# Reshaping a nanobody against Lct26

The surface this nanobody covers on Lct26, a protein from Actinomycetes, is made of short helical stretches and loops. It offers small hydrophobic side chains, several acidic ones, and exposed backbone around two glycines.

The target sequence: MAPTGVTRSRLHDILATHIGLEPEVVDGATDSSLADLGVDSIGLIELQKAVSDEYDTELPDEAHAWSLDQIIDHLNSTTRKAS

The starting nanobody: QVQLQESGGGLVQAGGSLRLSCAASERISDNYTMGWFRQGPGKEREFAAAILWNNGITYYADSVKGRFTISRDNDKNTVYLQMNSLKPDDTAVYYCAARRGGSLVRPRRPELYDYWGQGTQVTVSS

Numbering runs sequentially along each chain and follows no antibody scheme. All structures and binding outcomes here come from computation, with no experiment behind them. Each variant makes substitutions in the template, the leading nanobody at that point, and is compared with it.

## Tyrosine 59 to glutamate, valine 105 to alanine

What happens with an acid at 59 and a smaller side chain at 105? The model finds this variant far less likely to bind. In the template, Tyr59 of CDR2 rests against the target's Glu24 and Val25, and Val105 of CDR3 against its Gly20. The variant has no reliable placement. Charge repulsion and lost hydrophobic contact are both plausible causes, but the pair cannot separate them.

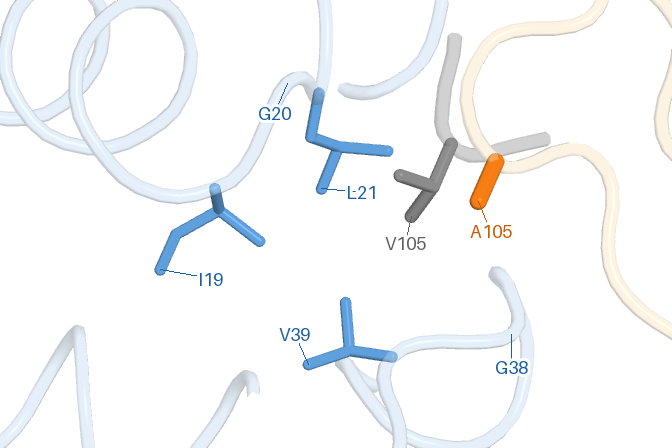
Valine 105 to alanine, overlaid on the template pose near target Gly20 and Val39, with the old side chain gray, the new one orange and target residues blue. These views use one predicted model apiece and draw its polar contacts as dashes; the description keeps to bonds found in a majority of the models.

## Leucine 104 to phenylalanine, arginine 106 to glycine

Can CDR3 take a ring at 104 and lose the side chain at 106? Binding becomes much less likely, by the model. Leu104 touches target Val25 and makes a backbone hydrogen bond with target Leu37, while Arg106 bonds to the backbone of target Ile19 and Gly20. The variant's position is uncertain; either substitution might disturb the loop shape these bonds need.

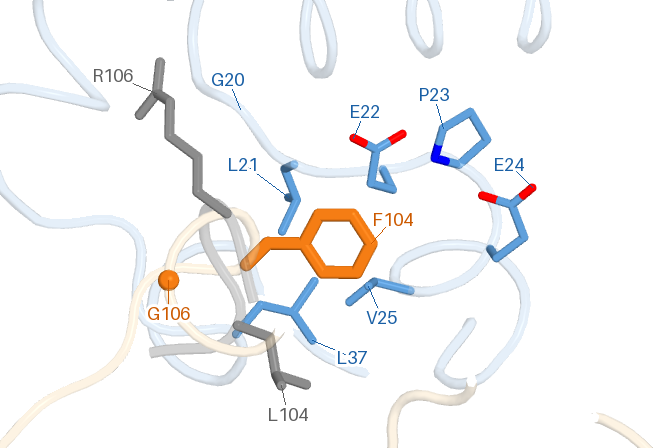
Leucine 104 to phenylalanine and arginine 106 to glycine, overlaid on the template pose beside target Gly20, Val25 and Leu37.

## Tyrosine 59 to histidine, leucine 104 to valine

What about a smaller ring at 59 and a shorter branch at 104? This pair is predicted to be far less likely to bind. Both original residues lean on target Val25, so shrinking them may leave it poorly covered. That remains an inference, as no dependable complex emerges.

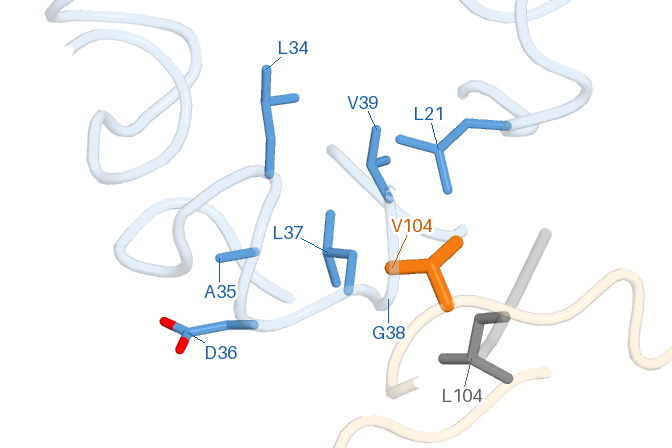
Leucine 104 to valine, overlaid on the template pose near target Leu21, Leu37 and Val39.

## Glycine 102 to leucine

Is there room for leucine at 102 in CDR3? By the model, the variant is less likely to bind. Gly102 only grazes target Gly38, and the leucine version finds no settled position. So faint a contact explains little, though glycine may permit a loop conformation that leucine resists.

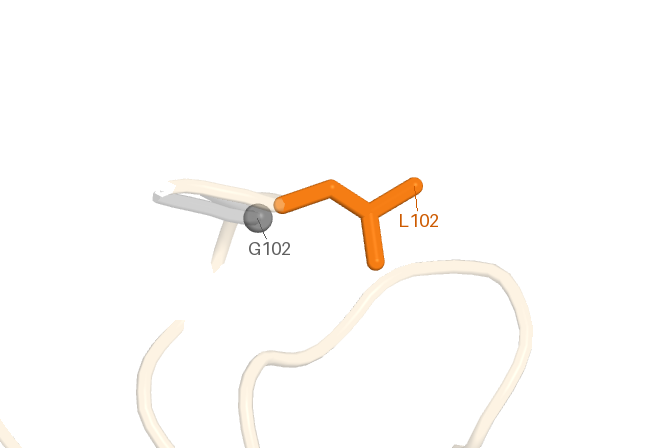
Glycine 102 to leucine, with no target residue close enough to be drawn.

## Leucine 52 to tyrosine, isoleucine 57 to threonine

How does CDR2 fare with hydroxyl-bearing residues at 52 and 57? Its nanobody is far less likely to bind, the model says. Leu52 and Ile57 both meet target Leu37, and Ile57 also touches target Asp36. The variant cannot be placed with confidence. Added bulk or polarity could spoil this hydrophobic cluster, with neither substitution singled out.

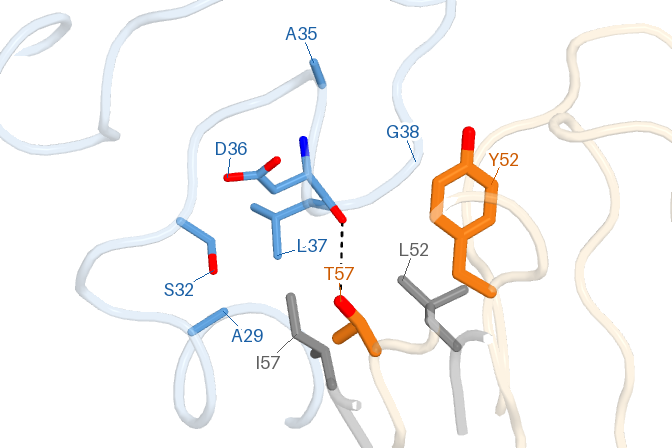
Leucine 52 to tyrosine and isoleucine 57 to threonine, near target Asp36 and Leu37.

## Tyrosine 59 to arginine, serine 103 to threonine

What do a positive charge at 59 and an extra methyl at 103 bring? The modelled chance of binding falls sharply. Arginine could in principle pair with target Glu24, but no trustworthy arrangement shows it doing so. Ser103 sits against target Gly38 and hydrogen-bonds to its backbone, a close fit that threonine might crowd. Either change could be responsible.

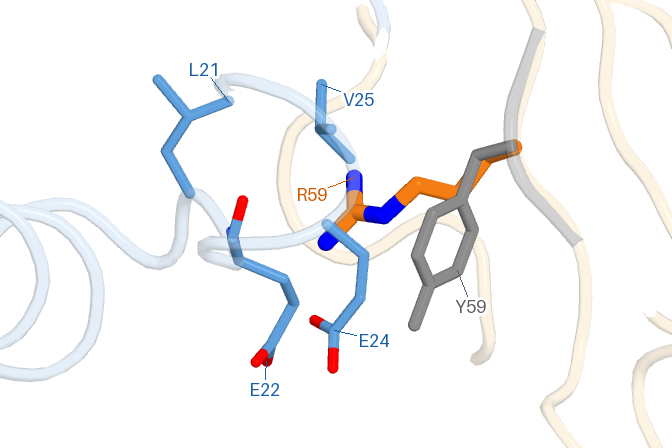
Tyrosine 59 to arginine, overlaid on the template pose beside target Glu22, Glu24 and Val25.

## Arginine 106 to serine

Can a small polar residue stand in for Arg106? The model rates the serine variant much less likely to bind, and gives it no clear position. Arg106 lies along target Gly20 and hydrogen-bonds to the backbone of target Ile19. Serine can also donate a hydrogen bond, but probably lacks the reach and surface to do both jobs.

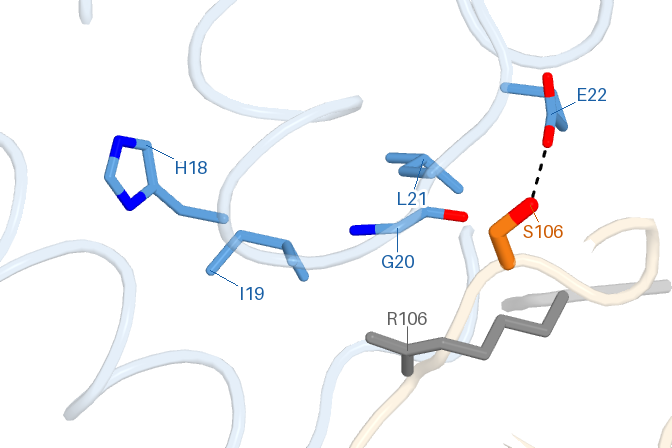
Arginine 106 to serine, near target Ile19 and Gly20.

## Isoleucine 57 to valine

What does removing one carbon at 57 do? The variant is more likely to bind, by the model, and becomes the template. Ile57 touched target Asp36 and Leu37; Val57 keeps Leu37 and exchanges Asp36 for target Ala29. The shorter branch may let CDR2 settle more comfortably between two nonpolar neighbours.

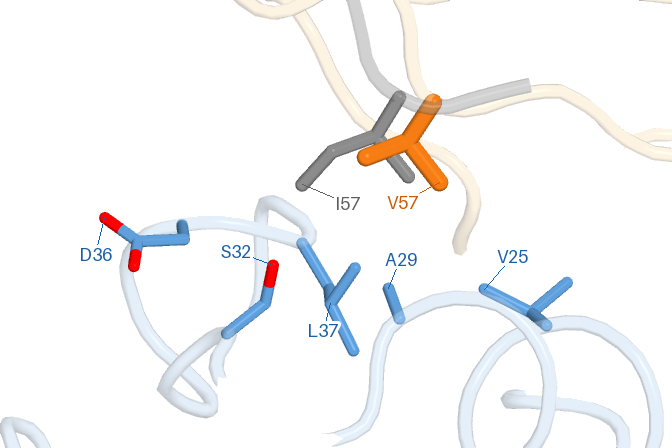
Isoleucine 57 to valine, among target Ala29, Asp36 and Leu37.

## Valine 57 to methionine

Does a long, flexible side chain suit 57? Predicted binding is far less likely, so valine stays. Val57 fits against target Ala29 and Leu37, whereas the methionine variant has no convincing placement. Since both residues are hydrophobic, length or branching seems to matter here.

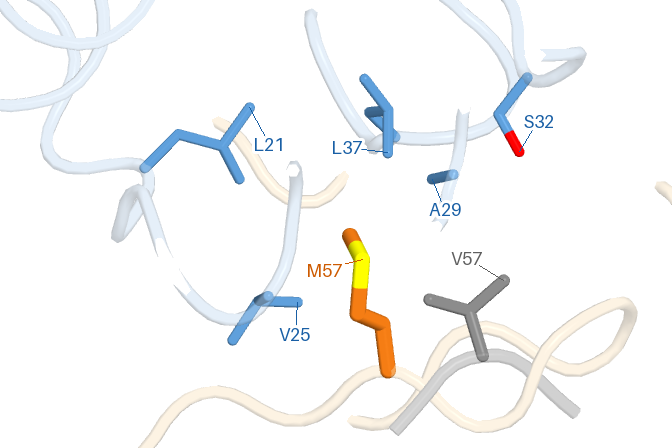
Valine 57 to methionine, near target Ala29 and Leu37.

## Tyrosine 59 to tryptophan, leucine 104 to isoleucine

Suppose the ring at 59 grows and the branch at 104 moves? By the model, the result is much less likely to bind. In this template Tyr59 spans target Glu22, Glu24 and Val25, and Leu104 also touches Val25. Either new shape might fit that patch badly, but the complex is too uncertain to tell.

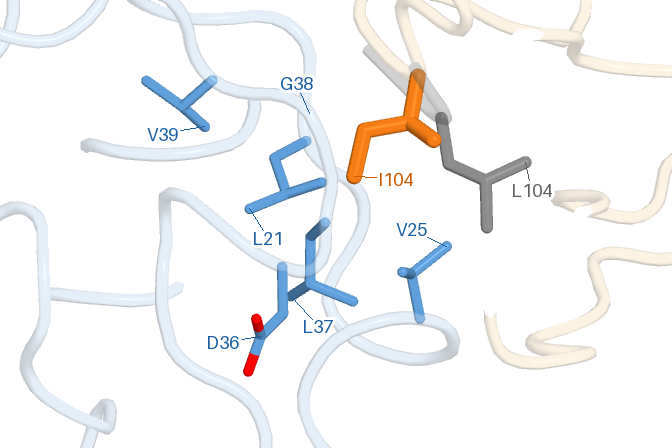
Leucine 104 to isoleucine, overlaid on the template pose near target Val25 and Leu37.

## Leucine 52 to glutamine

Can an amide of similar size replace Leu52? The model makes binding far less likely and cannot position the variant reliably. Leu52 lies against target Leu37, a side chain that offers glutamine no hydrogen-bond partner. This single substitution suggests that the contact needs to stay nonpolar.

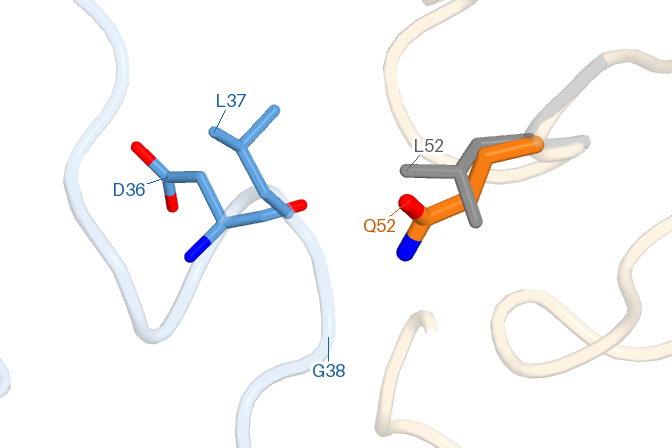
Leucine 52 to glutamine, overlaid on the template pose beside target Asp36 and Leu37.

## Valine 57 to glutamine

And glutamine at 57? This variant is much less likely to bind in the model, with no firm arrangement to replace the valine's contacts with target Ala29 and Leu37. Like methionine, glutamine is longer than valine and unbranched near the backbone. Together they point to a preference for compactness.

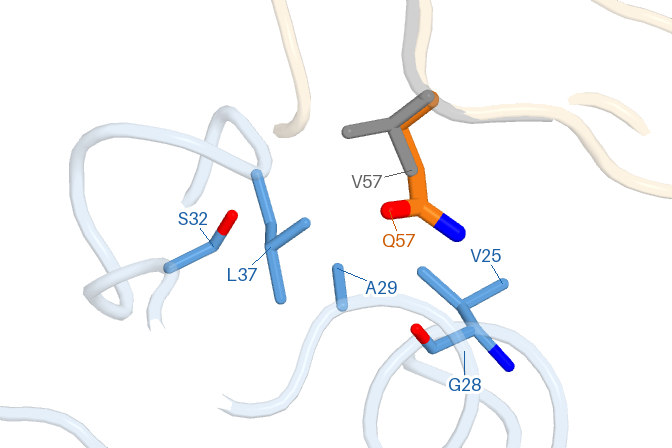
Valine 57 to glutamine, overlaid on the template pose near target Ala29 and Leu37.

## Leucine 52 to tryptophan, tyrosine 59 to histidine

What if CDR2 gains a large ring at 52 and takes a smaller one at 59? The computed likelihood of binding drops steeply, and the placement is unresolved. Tryptophan may be too bulky beside target Leu37, while histidine changes the surface facing target Glu22, Glu24 and Val25. Their effects cannot be disentangled.

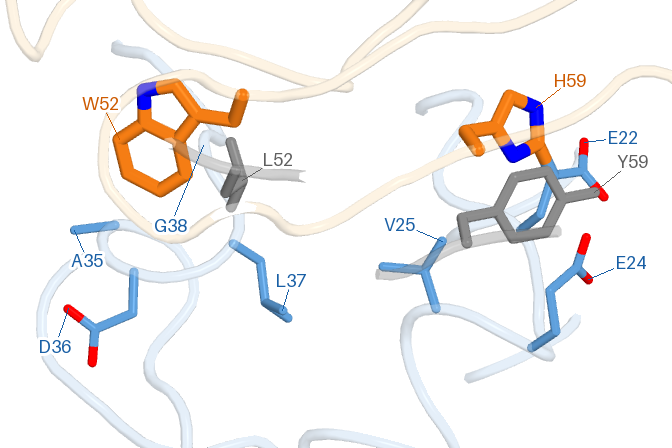
Leucine 52 to tryptophan and tyrosine 59 to histidine, near target Glu24, Val25 and Leu37.

## Leucine 104 to isoleucine

How does isoleucine at 104 fare alone? It leaves the nanobody far less likely to bind, by the model, and without a credible position. Isoleucine branches closer to the backbone than leucine, which could upset the contact with target Val25 or the backbone bond to target Leu37. This substitution could therefore account for the earlier loss alongside tryptophan 59.

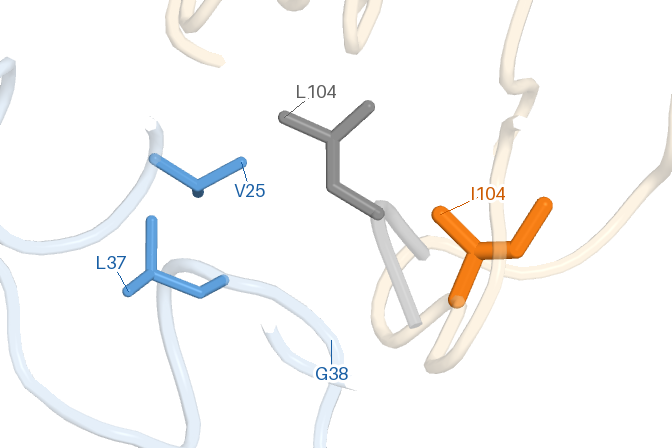
Leucine 104 to isoleucine, overlaid on the template pose beside target Val25, Leu37 and Gly38.

## Leucine 52 to tyrosine

What does tyrosine at 52 do by itself? The model judges binding much less likely and settles on no complex. A rigid ring probably fits poorly where Leu52 meets target Leu37. Its earlier partner, threonine 57, may have been harmless, but is never examined alone.

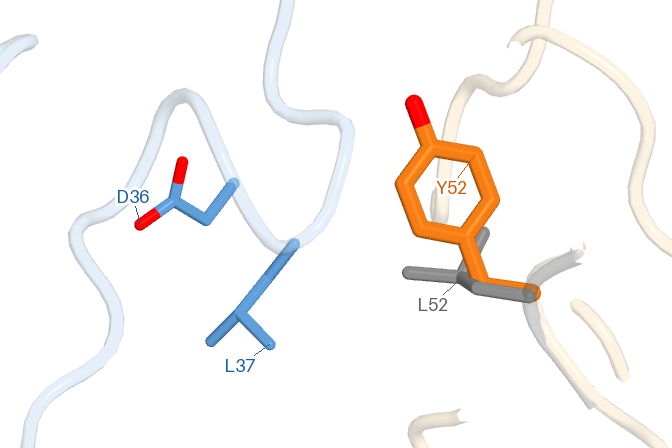
Leucine 52 to tyrosine, overlaid on the template pose near target Asp36 and Leu37.

## Arginine 106 to tyrosine

Can a large aromatic residue take over at 106? The variant is less likely to bind, by the model, though the drop is smaller than with serine. Tyr106 lies against target Ile19 and Gly20 and keeps the backbone-to-backbone bond with Gly20, but arginine's hydrogen bond to Ile19 is gone. Bulk seems to preserve part of the role.

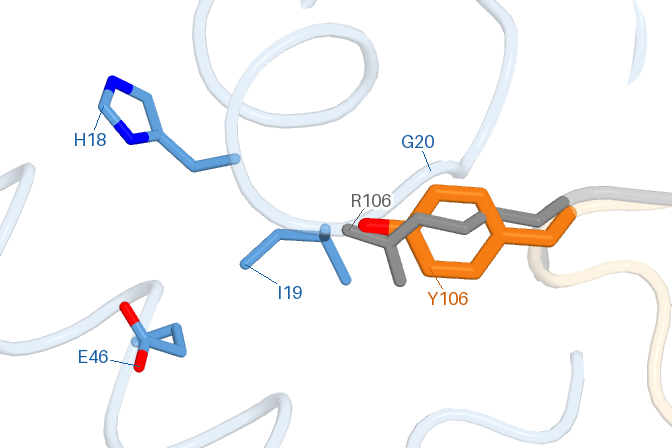
Arginine 106 to tyrosine, beside target His18, Ile19 and Gly20.

## Asparagine 54 to arginine

What does a long, basic side chain do at 54 in CDR2? The model finds it more likely to bind, and this variant is the new template. Asn54 has no consistent contact, whereas Arg54 hydrogen-bonds to the backbone of target Asp36. Extra reach probably allows the bond, and positive charge may suit this acidic surface, although no salt bridge appears.

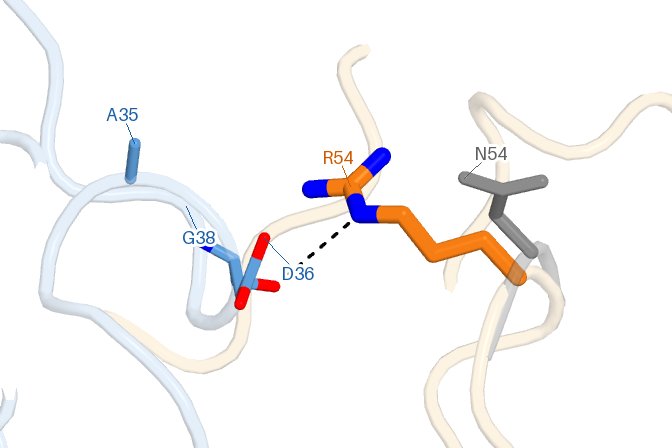
Asparagine 54 to arginine, near target Ala35, Asp36 and Gly38.

## Leucine 52 to isoleucine, tyrosine 59 to glycine

What follows from moving the branch at 52 and removing the ring at 59? Binding is more likely, by the model, and both substitutions are kept. Ile52 still meets target Leu37. Gly59 merely brushes target Val25, giving up the tyrosine's contacts with target Glu22 and Glu24.

The interface rearranges around them. In the nanobody framework, Phe47 now touches target Val25, Tyr60 forms a backbone-to-backbone bond with it, and Lys65 bonds to the backbone of target Glu24. Meanwhile Val57 leaves target Ala29 and Leu37, and Leu104 leaves target Val25. Removing the ring may let the framework approach, but neither substitution can be credited alone.

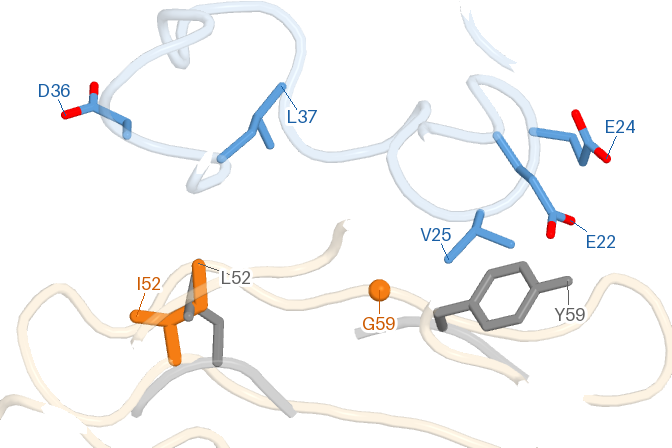
Tyrosine 59 to glycine and leucine 52 to isoleucine, near target Glu24, Val25 and Leu37.

## The resulting nanobody

The best design overall carries Ile52, Arg54, Val57 and Gly59. By the model it is far more likely to bind than the starting nanobody, with moderate confidence in its interface.

Its sequence: QVQLQESGGGLVQAGGSLRLSCAASERISDNYTMGWFRQGPGKEREFAAAIIWRNGVTGYADSVKGRFTISRDNDKNTVYLQMNSLKPDDTAVYYCAARRGGSLVRPRRPELYDYWGQGTQVTVSS

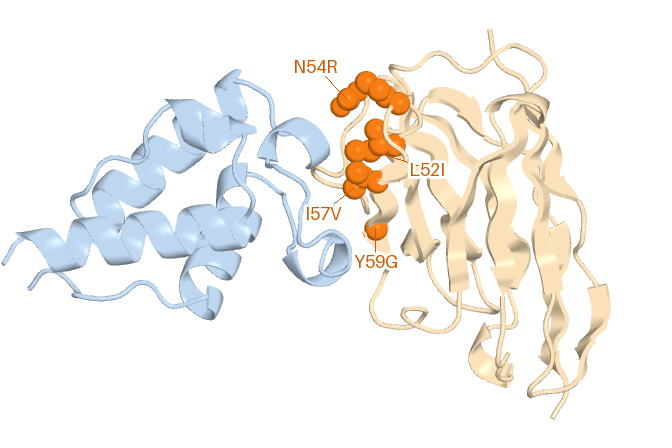
The whole final complex, with the target pale blue, the nanobody pale orange and side chains that differ from the start as orange spheres.

## What Lct26 wants from a binder

The predictions favor a CDR3 that follows the target's exposed backbone. Ser103 bonds to target Gly38, Leu104 to target Leu37, and Arg106 to target Ile19 and Gly20. Nonpolar side chains fill in around them: Leu104 now against target Val26, Val105 against Gly20 and Val39, and Pro107 against Val25. Arg108 adds a salt bridge with target Glu22.

In CDR2, they favor a branched aliphatic residue at 52 against target Leu37, with Asn55 bonding to the backbone of target Asp36. Valine at 57 and arginine at 54 each help when introduced, though neither has a steady contact in the final complex. Glycine at 59, together with Ile52, brings in the framework: Phe47 and Tyr60 engage target Val25, while Lys65 bonds to target Glu24 and forms a salt bridge with target Asp27.

The model disfavors tyrosine or glutamine at 52, methionine or glutamine at 57, leucine at 102, isoleucine at 104, and serine or tyrosine at 106. Every other replacement at 59 comes in a losing pair, so its own effect remains unknown.